Interviewer: The target is a thioesterase from Fibrobacter: MENNFSFKTRIQVRYAETDAMGVVHHATYPIWFEQARVDFFRAVGAPYDEVEREGFASPVLELNVQYKRPCRFGDFVDVETKLVHEGRCKYKFLYQVTLNGEICTTGYSVHVFTKGGVPTREKPECIKKVEDKIFSD
The starting minibinder is: GRTYTFILRTKSGRRLFVYLTVDEDDDDDDSFNITVTFRLDGDPDADDLLLISAFAERKIDAILDKYEKLLYRNDASVTFKIEDDDDFFAQ

Modelled complex:
Amino acid sequence: MENNFSFKTRIQVRYAETDAMGVVHHATYPIWFEQARVDFFRAVGAPYDEVEREGFASPVLELNVQYKRPCRFGDFVDVETKLVHEGRCKYKFLYQVTLNGEICTTGYSVHVFTKGGVPTREKPECIKKVEDKIFSD
Amino acid sequence: GRTYTFILRTKSGRRLFVYLTVDEDDDDDDSFNITVTFRLDGDPDADDLLLISAFAERKIDAILDKYEKLLYRNDASVTFKIEDDDDFFAQ
């Protein structure tokens, strides 16, 4: 049976996120991706504050954004997030931003865990408890 | 393509080289790719990773400001990545 877990974060585009013509700034999408990661981990029972309480952080090693069509002030968009493996100790989020069912922006980010400020192959216990349920293969 | 180079310093004083490569497809106006590559003089420490994370997630506009309007016109992609020769994270 396939694990195909994904999570969808709904965002209403705010004025502060747009330029004078009402088009979403290119720098907004990484912020939306971050919110989507936060929501993803909360939904699966491994919220970031638990990860941090265990002494871990998860910095970004790679970030990709593909700009296909603009979103505008007042739009409602969905950020769909899936998690996949990237080798043995890295994990990769896949992002898809849609407006009215059409893709506006896609991207990915690649992450590693640090513990005590040092990169590690060790994983937080809260992640290990759910990892068989959250990766999309 | 054009390449721009920036040098940042970590708290430990190590140099972090940042390469901004802008590739335009000569044959096709629907491709416009920007790659930001981080290079270090060895294995990253925690300060290095924090700097790179902040740059990738919070400082993208400082690099891409002049290209903002072109991003949507050309189906553009922007990639931030660390070049790592030792495969430390691949194990």
């Amino acid at each position: 049976m396939e694990n195909n877990f994904s999570f969808k974060t709904r965002i209403q585009v705010r004025y502060a996120e747009t330029d004078a013509m009402g088009v979403v700034h290119h720098a907004t999408y990484p912020i939306w991706f971050e919110q989507a990661r936060v929501d993803f981990f909360r939904a699966v029972g491994a919220p970031y504050d638990e990860v941090e309480r265990e002494g871990f952080a998860s910095p970004v090693l790679e970030l990709n954004v593909q700009y296909k069509r603009p979103c505008r002030f007042g739009d409602f968009v969905d950020v769909e997030t899936k998690l996949v493996h990237e080798g043995r100790c890295k994990y990769k989020f896949l992002y898809q931003v849609t407006l009215n069912g059409e893709i506006c922006t896609t991207g990915y980010s690649v992450h590693v865990f640090t513990k005590g400020g040092v990169p590690t192959r060790e994983k937080p216990e809260c992640i290990k408890k759910v990892e068989d349920k959250i990766f999309s293969d | 393509g054009r390449t721009y180079t920036f040098i940042l310093r970590t708290k430990s004083g190590r140099r972090l080289f940042v390469y901004l490569t802008v590739d335009e497809d000569d044959d096709d106006d629907d491709s416009f790719n920007i790659t930001v590559t981080f290079r270090l003089d060895g294995d990253p420490d925690a300060d290095d990773l924090l700097l790179i994370s902040a740059f990738a997630e919070r400082k993208i506009d400082a690099i891409l400001d002049k290209y903002e309007k072109l991003l949507y016109r050309n189906d553009a992609s922007v990639t931030f990545k660390i070049e790592d020769d030792d495969d430390f994270f691949a194990q």
How does it sit?

Designer: Binder strand 4 pairs with the target strand from L61 to Y67. Helices 1 and 2 run past target P59, R37, E34 and H26, and the tail lays F89 against target L61, K90, V112 and P119. All structures and outcomes here are computed, not measured.

Interviewer: Each trial edits the template, the best design so far. First come S53->A and F89->W. S53 hydrogen-bonds to target V60's backbone, and F89 occupies that tail patch. Is the variant predicted to outperform the template?

Designer: No, it underperforms badly, with no reliable placement. Alanine lacks the hydroxyl and tryptophan may be too bulky, but either could be responsible.

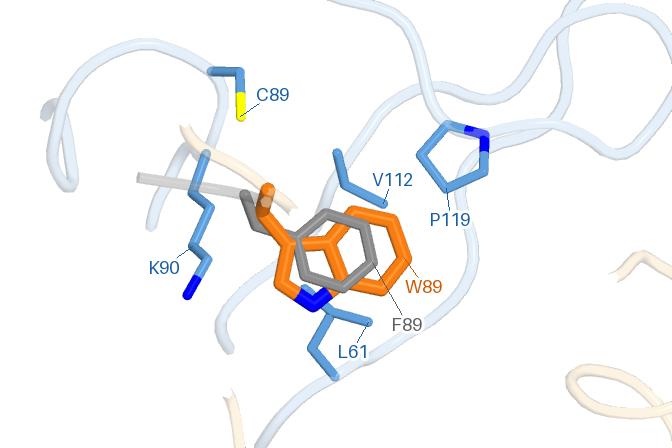
F89->W near target L61, K90, V112 and P119, with the old side chain gray, the new orange and target residues blue. Here and below, any dashes link polar atoms that lie close in one sampled model; the discussion ignores those that don't recur across predictions.

Interviewer: Next are A46->L, E68->D, L71->E and F89->Y. A46 meets target G117, E68 lies by H26 and D19, L71 touches H26 and Y67, and F89 is in its patch. Do these favour predicted binding?

Designer: They disfavour it, and the docking becomes uncertain. Putting a charge at the greasy L71 contact is one suspect among several.

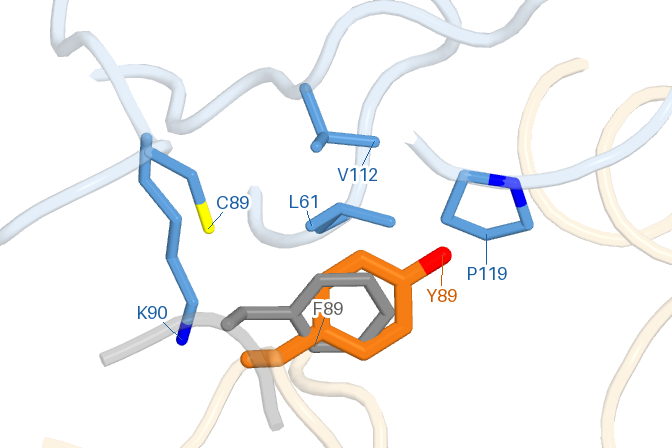
F89->Y with target L61, K90, V112 and P119.

Interviewer: I52 grazes target V60, and R58 forms a salt bridge with target E34. Do I52->V and R58->Q bring stronger predicted binding?

Designer: No, it weakens, and no clear pose emerges. Glutamine gives up the positive charge, though the edits can't be separated.

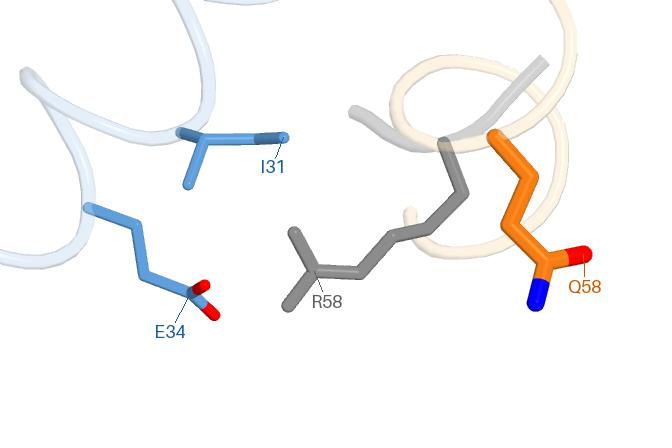
R58->Q beside target I31 and E34.

Interviewer: Now A56->L, E57->S, L71->A and T79->N. On the target, A56 touches L63, E57 pairs with R37, L71 meets H26 and Y67, and T79 hydrogen-bonds to N64. Is predicted binding up, down or flat?

Designer: Far down, without a dependable pose. Losing both a salt bridge and a leucine contact may contribute.

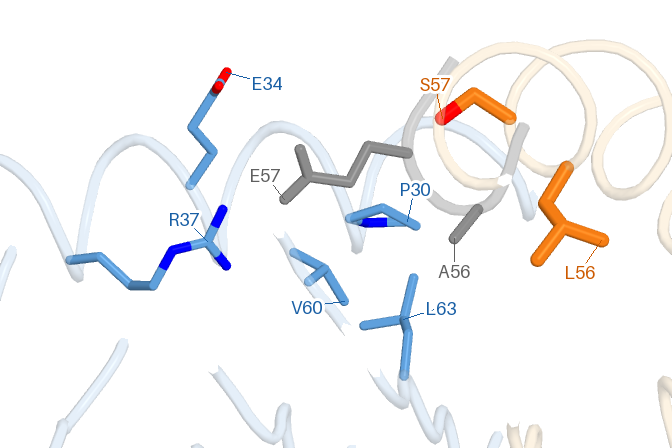
E57->S and A56->L, laid onto the earlier pose, with target P30, E34, R37, V60 and L63.

Interviewer: R58->A alone removes the partner of target E34. Should it outperform the template?

Designer: No, it is predicted to underperform, and its position is unresolved. Alanine suits helices, so I suspect something particular to arginine, perhaps its charge.

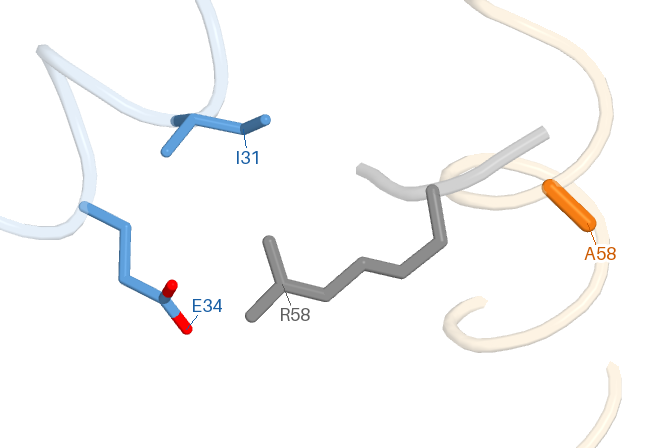
R58->A, laid onto the earlier pose, near target I31 and E34.

Interviewer: D65 brushes target H26, and S77 rests against target Q66. Do D65->S and S77->T favour modelled binding or disfavour it?

Designer: Neither, it seems, so the template stays. T77 keeps the Q66 contact and S65 has no lasting partner. Both positions appear to tolerate these small polar residues.

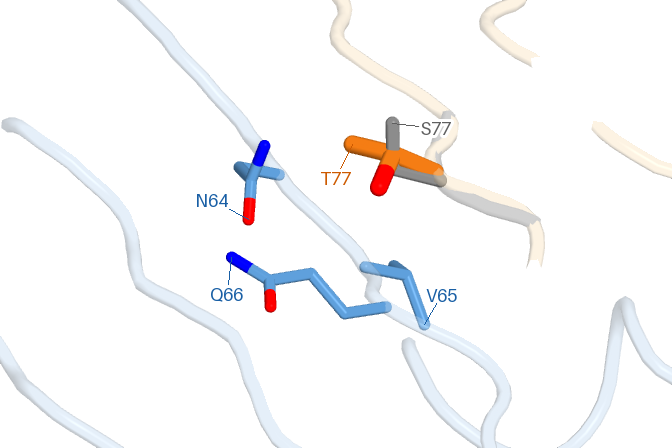
S77->T with target N64, V65 and Q66.

Interviewer: T79 touches target E62 and hydrogen-bonds to N64. Does T79->L bring stronger computed binding?

Designer: Yes, much stronger, and this becomes the template. L79 lies against N64, while binder S77 takes up hydrogen bonding to it. A46 also gains target T114, and S53 gains P59. Leucine probably covers the paired strands better, with a neighbour meeting the polar need.

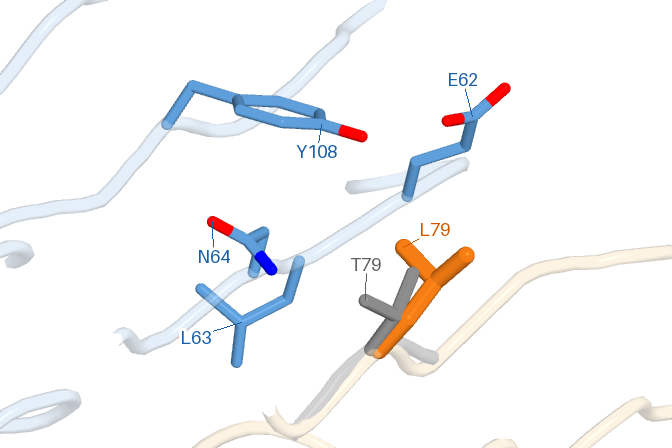
L79 from the T79->L edit, with target E62, L63, N64 and Y108.

Interviewer: E57 bridges to target R37 and touches V60, but sits near the like-charged E34. After E57->Q, is the prediction up, down or flat?

Designer: Down. Q57 holds no consistent contact, and binder S53 loses target P59 and V60. The attraction to R37 seems to outweigh any repulsion from E34, helping to seat the helix.

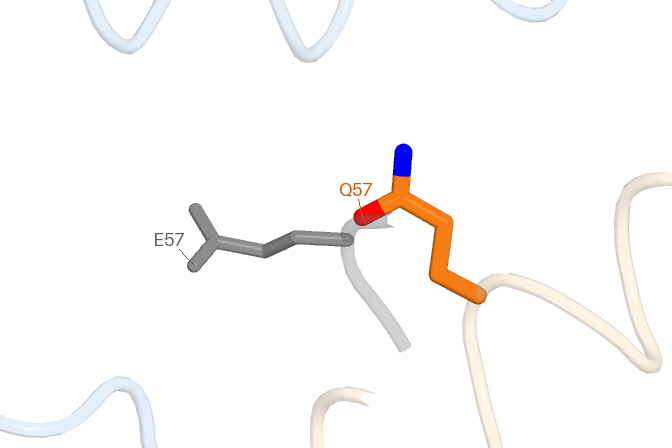
E57->Q with the old binder laid onto the new pose, and no target residue close enough to draw.

Interviewer: D75 only skims target Y67 and K68 in this template. Is D75->I expected to outperform it?

Designer: No, it falls far short and finds no convincing placement. Such light contacts don't explain that. Aspartate might shape the start of strand 4, or complement K68's charge.

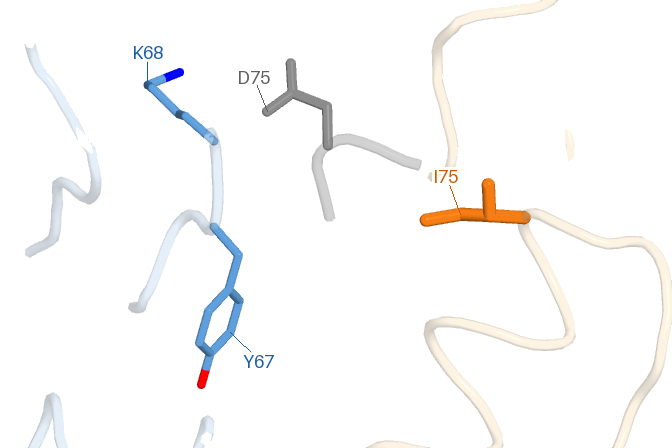
D75->I, laid onto the earlier pose, beside target Y67 and K68.

Interviewer: Consider L49->I, D61->A, L71->I and Q91->N. On the target, L49 touches P59 and L61, D61 grazes H25 through A27, L71 meets H26 and Y67, and Q91 makes a backbone hydrogen bond with R121. Is predicted binding favoured?

Designer: It is heavily disfavoured, and the pose is unreliable. Isoleucine branches close to the backbone and may fit these helical sites poorly, but no edit is isolated.

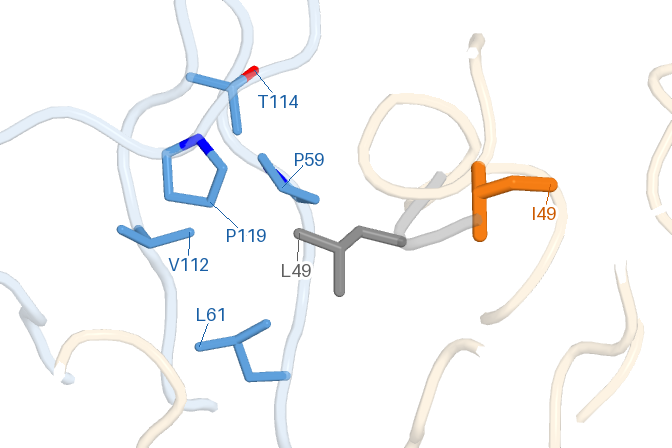
L49->I among target P59, L61, V112, T114 and P119.

Interviewer: Y72 touches target V23, Y67, R69 and P70, and hydrogen-bonds to Y29 and the V24 backbone. Does Y72->M strengthen modelled binding?

Designer: No, it weakens sharply, leaving no trustworthy pose. Methionine cannot replace those hydrogen bonds, so this site may need a polar tip.

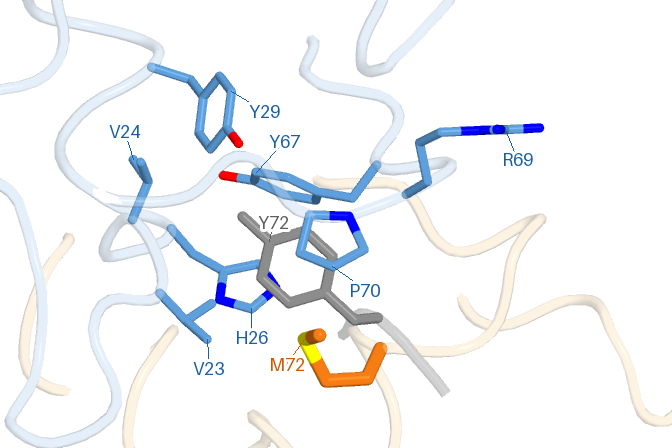
Y72->M with target V23, V24, H26, Y29, Y67, R69 and P70.

Interviewer: L64 leans on target H26, and K81 on target E62. With L64->T and K81->R, is computed binding up, down or flat?

Designer: Up, and both edits enter the template. T64 keeps touching H26 and adds a hydrogen bond to it, while R81 stays against E62. Binder L79 now reaches E62 too, though S77 loses its bond to N64. The hydroxyl plausibly suits histidine, but the credit belongs to the pair.

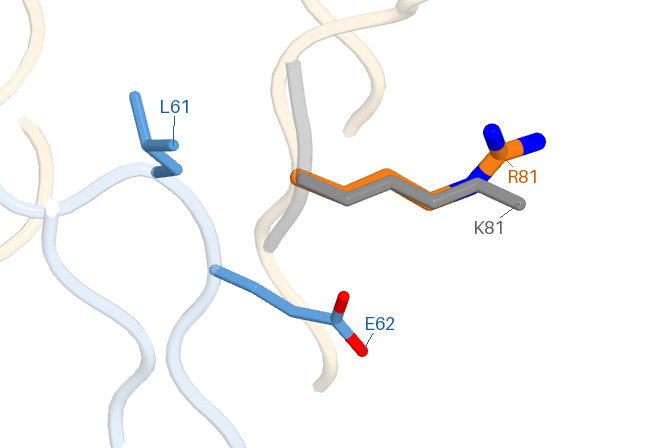
K81->R beside target L61 and E62.

Interviewer: Next come I60->F, Y72->R, F88->P and A90->F. I60 now has no stable partner, Y72 touches just target V23, F88 meets P119, and A90 skims R88, C89 and R121. Is this predicted to outperform the template?

Designer: Yes, it outperforms, and all four carry forward. F60 settles among target H26, A27, P30, L63 and V65, and R72 forms a salt bridge with D19. P88 makes only light contact, while F90 takes the L61, K90, V112 and P119 patch that binder F89 held at the start. The rings probably fill hydrophobic surface well, though no edit is tested alone.

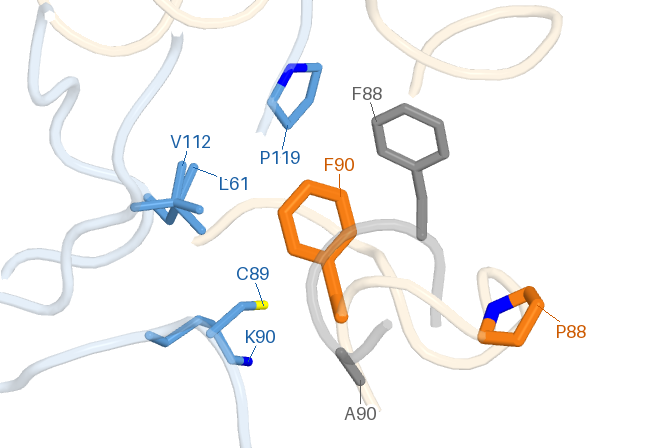
A90->F and F88->P with target L61, C89, K90, V112 and P119.

Interviewer: What about E57->L, R58->M, D61->E and A76->L? E57 pairs with target R37, R58 now lacks a regular partner, D61 touches A27, and A76 pairs backbones with Y67. Do they favour predicted binding?

Designer: They strongly disfavour it, and the docking is unsettled. Removing the charges at 57 and 58 echoes earlier losses, but the other edits may contribute.

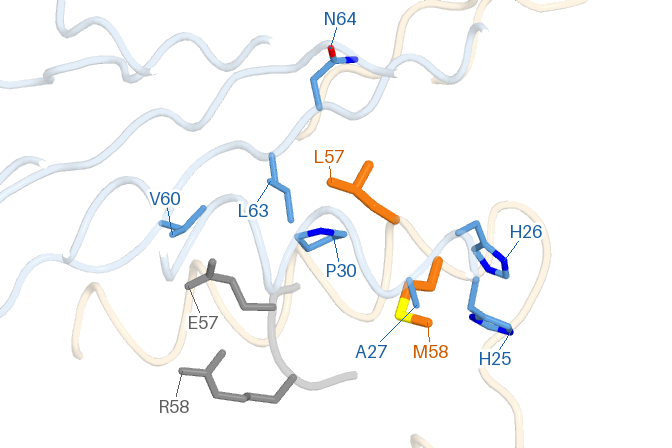
E57->L and R58->M, laid onto the earlier pose, with target H26, A27, P30, V60 and L63.

Interviewer: S53 sits against target P59 and V60, bonding to the V60 backbone. Does S53->V give stronger expected binding?

Designer: No, much weaker. V53 touches target A27 instead, while binder A46 loses T114 and its bond to G117, and L49 loses L61. Without the hydroxyl, helix 1 appears to slip from its seat.

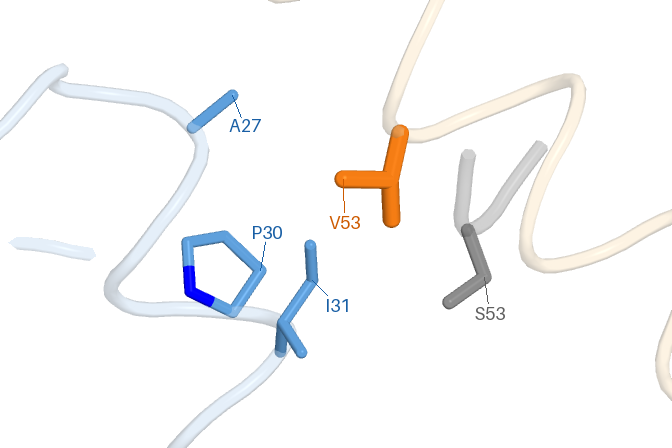
S53->V, with the old binder laid onto the new pose, near target A27, P30 and I31.

Interviewer: R58 has no persistent target contact here. Is predicted binding up, down or flat after R58->V?

Designer: Far down. V58 has no steady partner either, but the pose shifts, and binder I82 loses its backbone pairing with target L61. Direct contacts don't explain this. Arginine's charge may act at a distance, and valine also suits helices poorly.

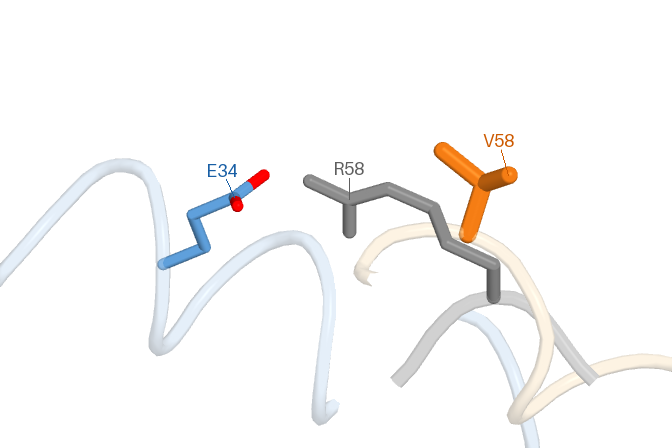
R58->V near target E34.

Interviewer: Take A46->N, L49->I, L71->F and F89->H. On the target, A46 meets T114, G117 and V118, L49 meets P59, L61 and P119, L71 meets H26 and Y67, and F89 lies along C89 and P119 through R121. Should this outperform the template?

Designer: No, it is predicted to underperform by a wide margin, with no credible pose. Several close contacts change shape or polarity together, so the cause is open.

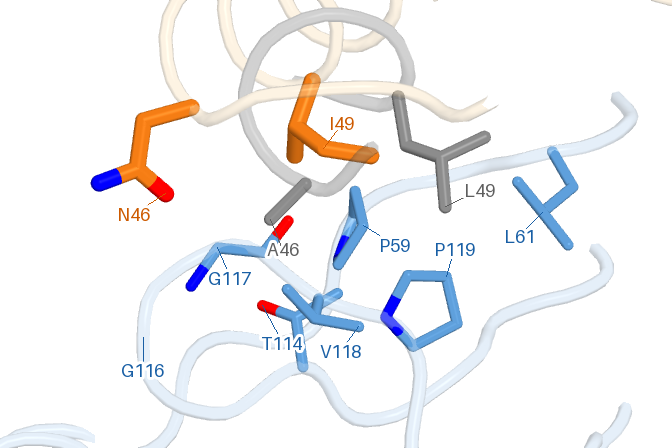
L49->I and A46->N with target P59, L61, T114, G117 and P119.

Interviewer: F60 nestles among target H26, A27, P30, L63 and V65, and F80 pairs backbones with L63. Do F60->M and F80->L favour modelled binding?

Designer: They disfavour it greatly, and the placement is doubtful. Flexible methionine may fill that hollow less well than a ring, or F80 may support the binder's own fold.

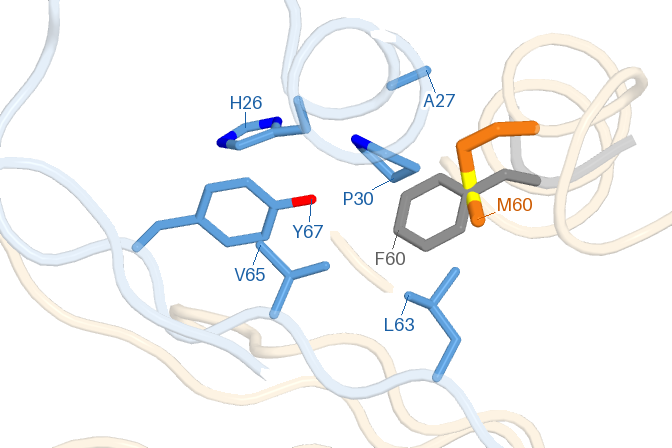
F60->M with target H26, A27, P30, L63, V65 and Y67.

Interviewer: Which design is best overall?

Designer: The template carrying T79->L, L64->T, K81->R, I60->F, Y72->R, F88->P and A90->F. Its predicted binding is far better than the start's, with a confidently modelled interface: GRTYTFILRTKSGRRLFVYLTVDEDDDDDDSFNITVTFRLDGDPDADDLLLISAFAERKFDAITDKYEKLLRRNDASVLFRIEDDDDPFFQ

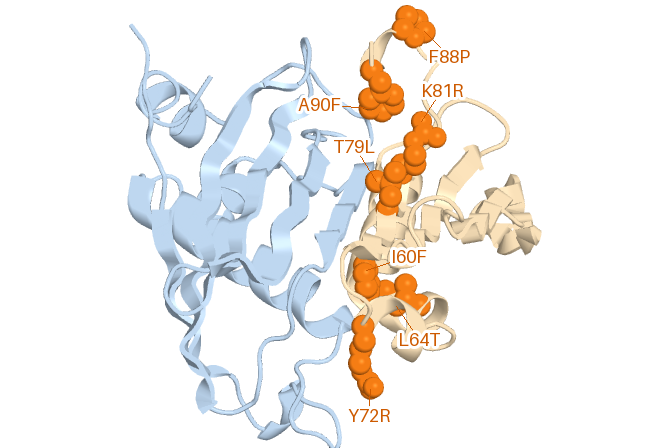
The final complex, target pale blue and binder pale orange, with side chains changed from the start as orange spheres.

Interviewer: What does this target want from a binder?

Designer: The predictions favour a strand paired along target L61 to Y67, with leucine at binder 79 covering E62 and N64. Helix 1 does best with serine at 53 for the V60 backbone, glutamate at 57 for R37, and arginine at 58. Aspartate is preferred to isoleucine at 75.

Evidence from grouped edits is less direct. It favours phenylalanine at 60 by target P30 and L63, and at 90 by L61 and P119. It also supports threonine at 64 for H26, arginine at 72 for D19 and at 81 beside E62, and keeping A46, L49, L71 and F89.

The predictions argue against neutralising 57 or 58, and against replacing the polar groups at 53, 72 or 75 with greasy ones. Even a residue that hardly meets the target can be costly to change.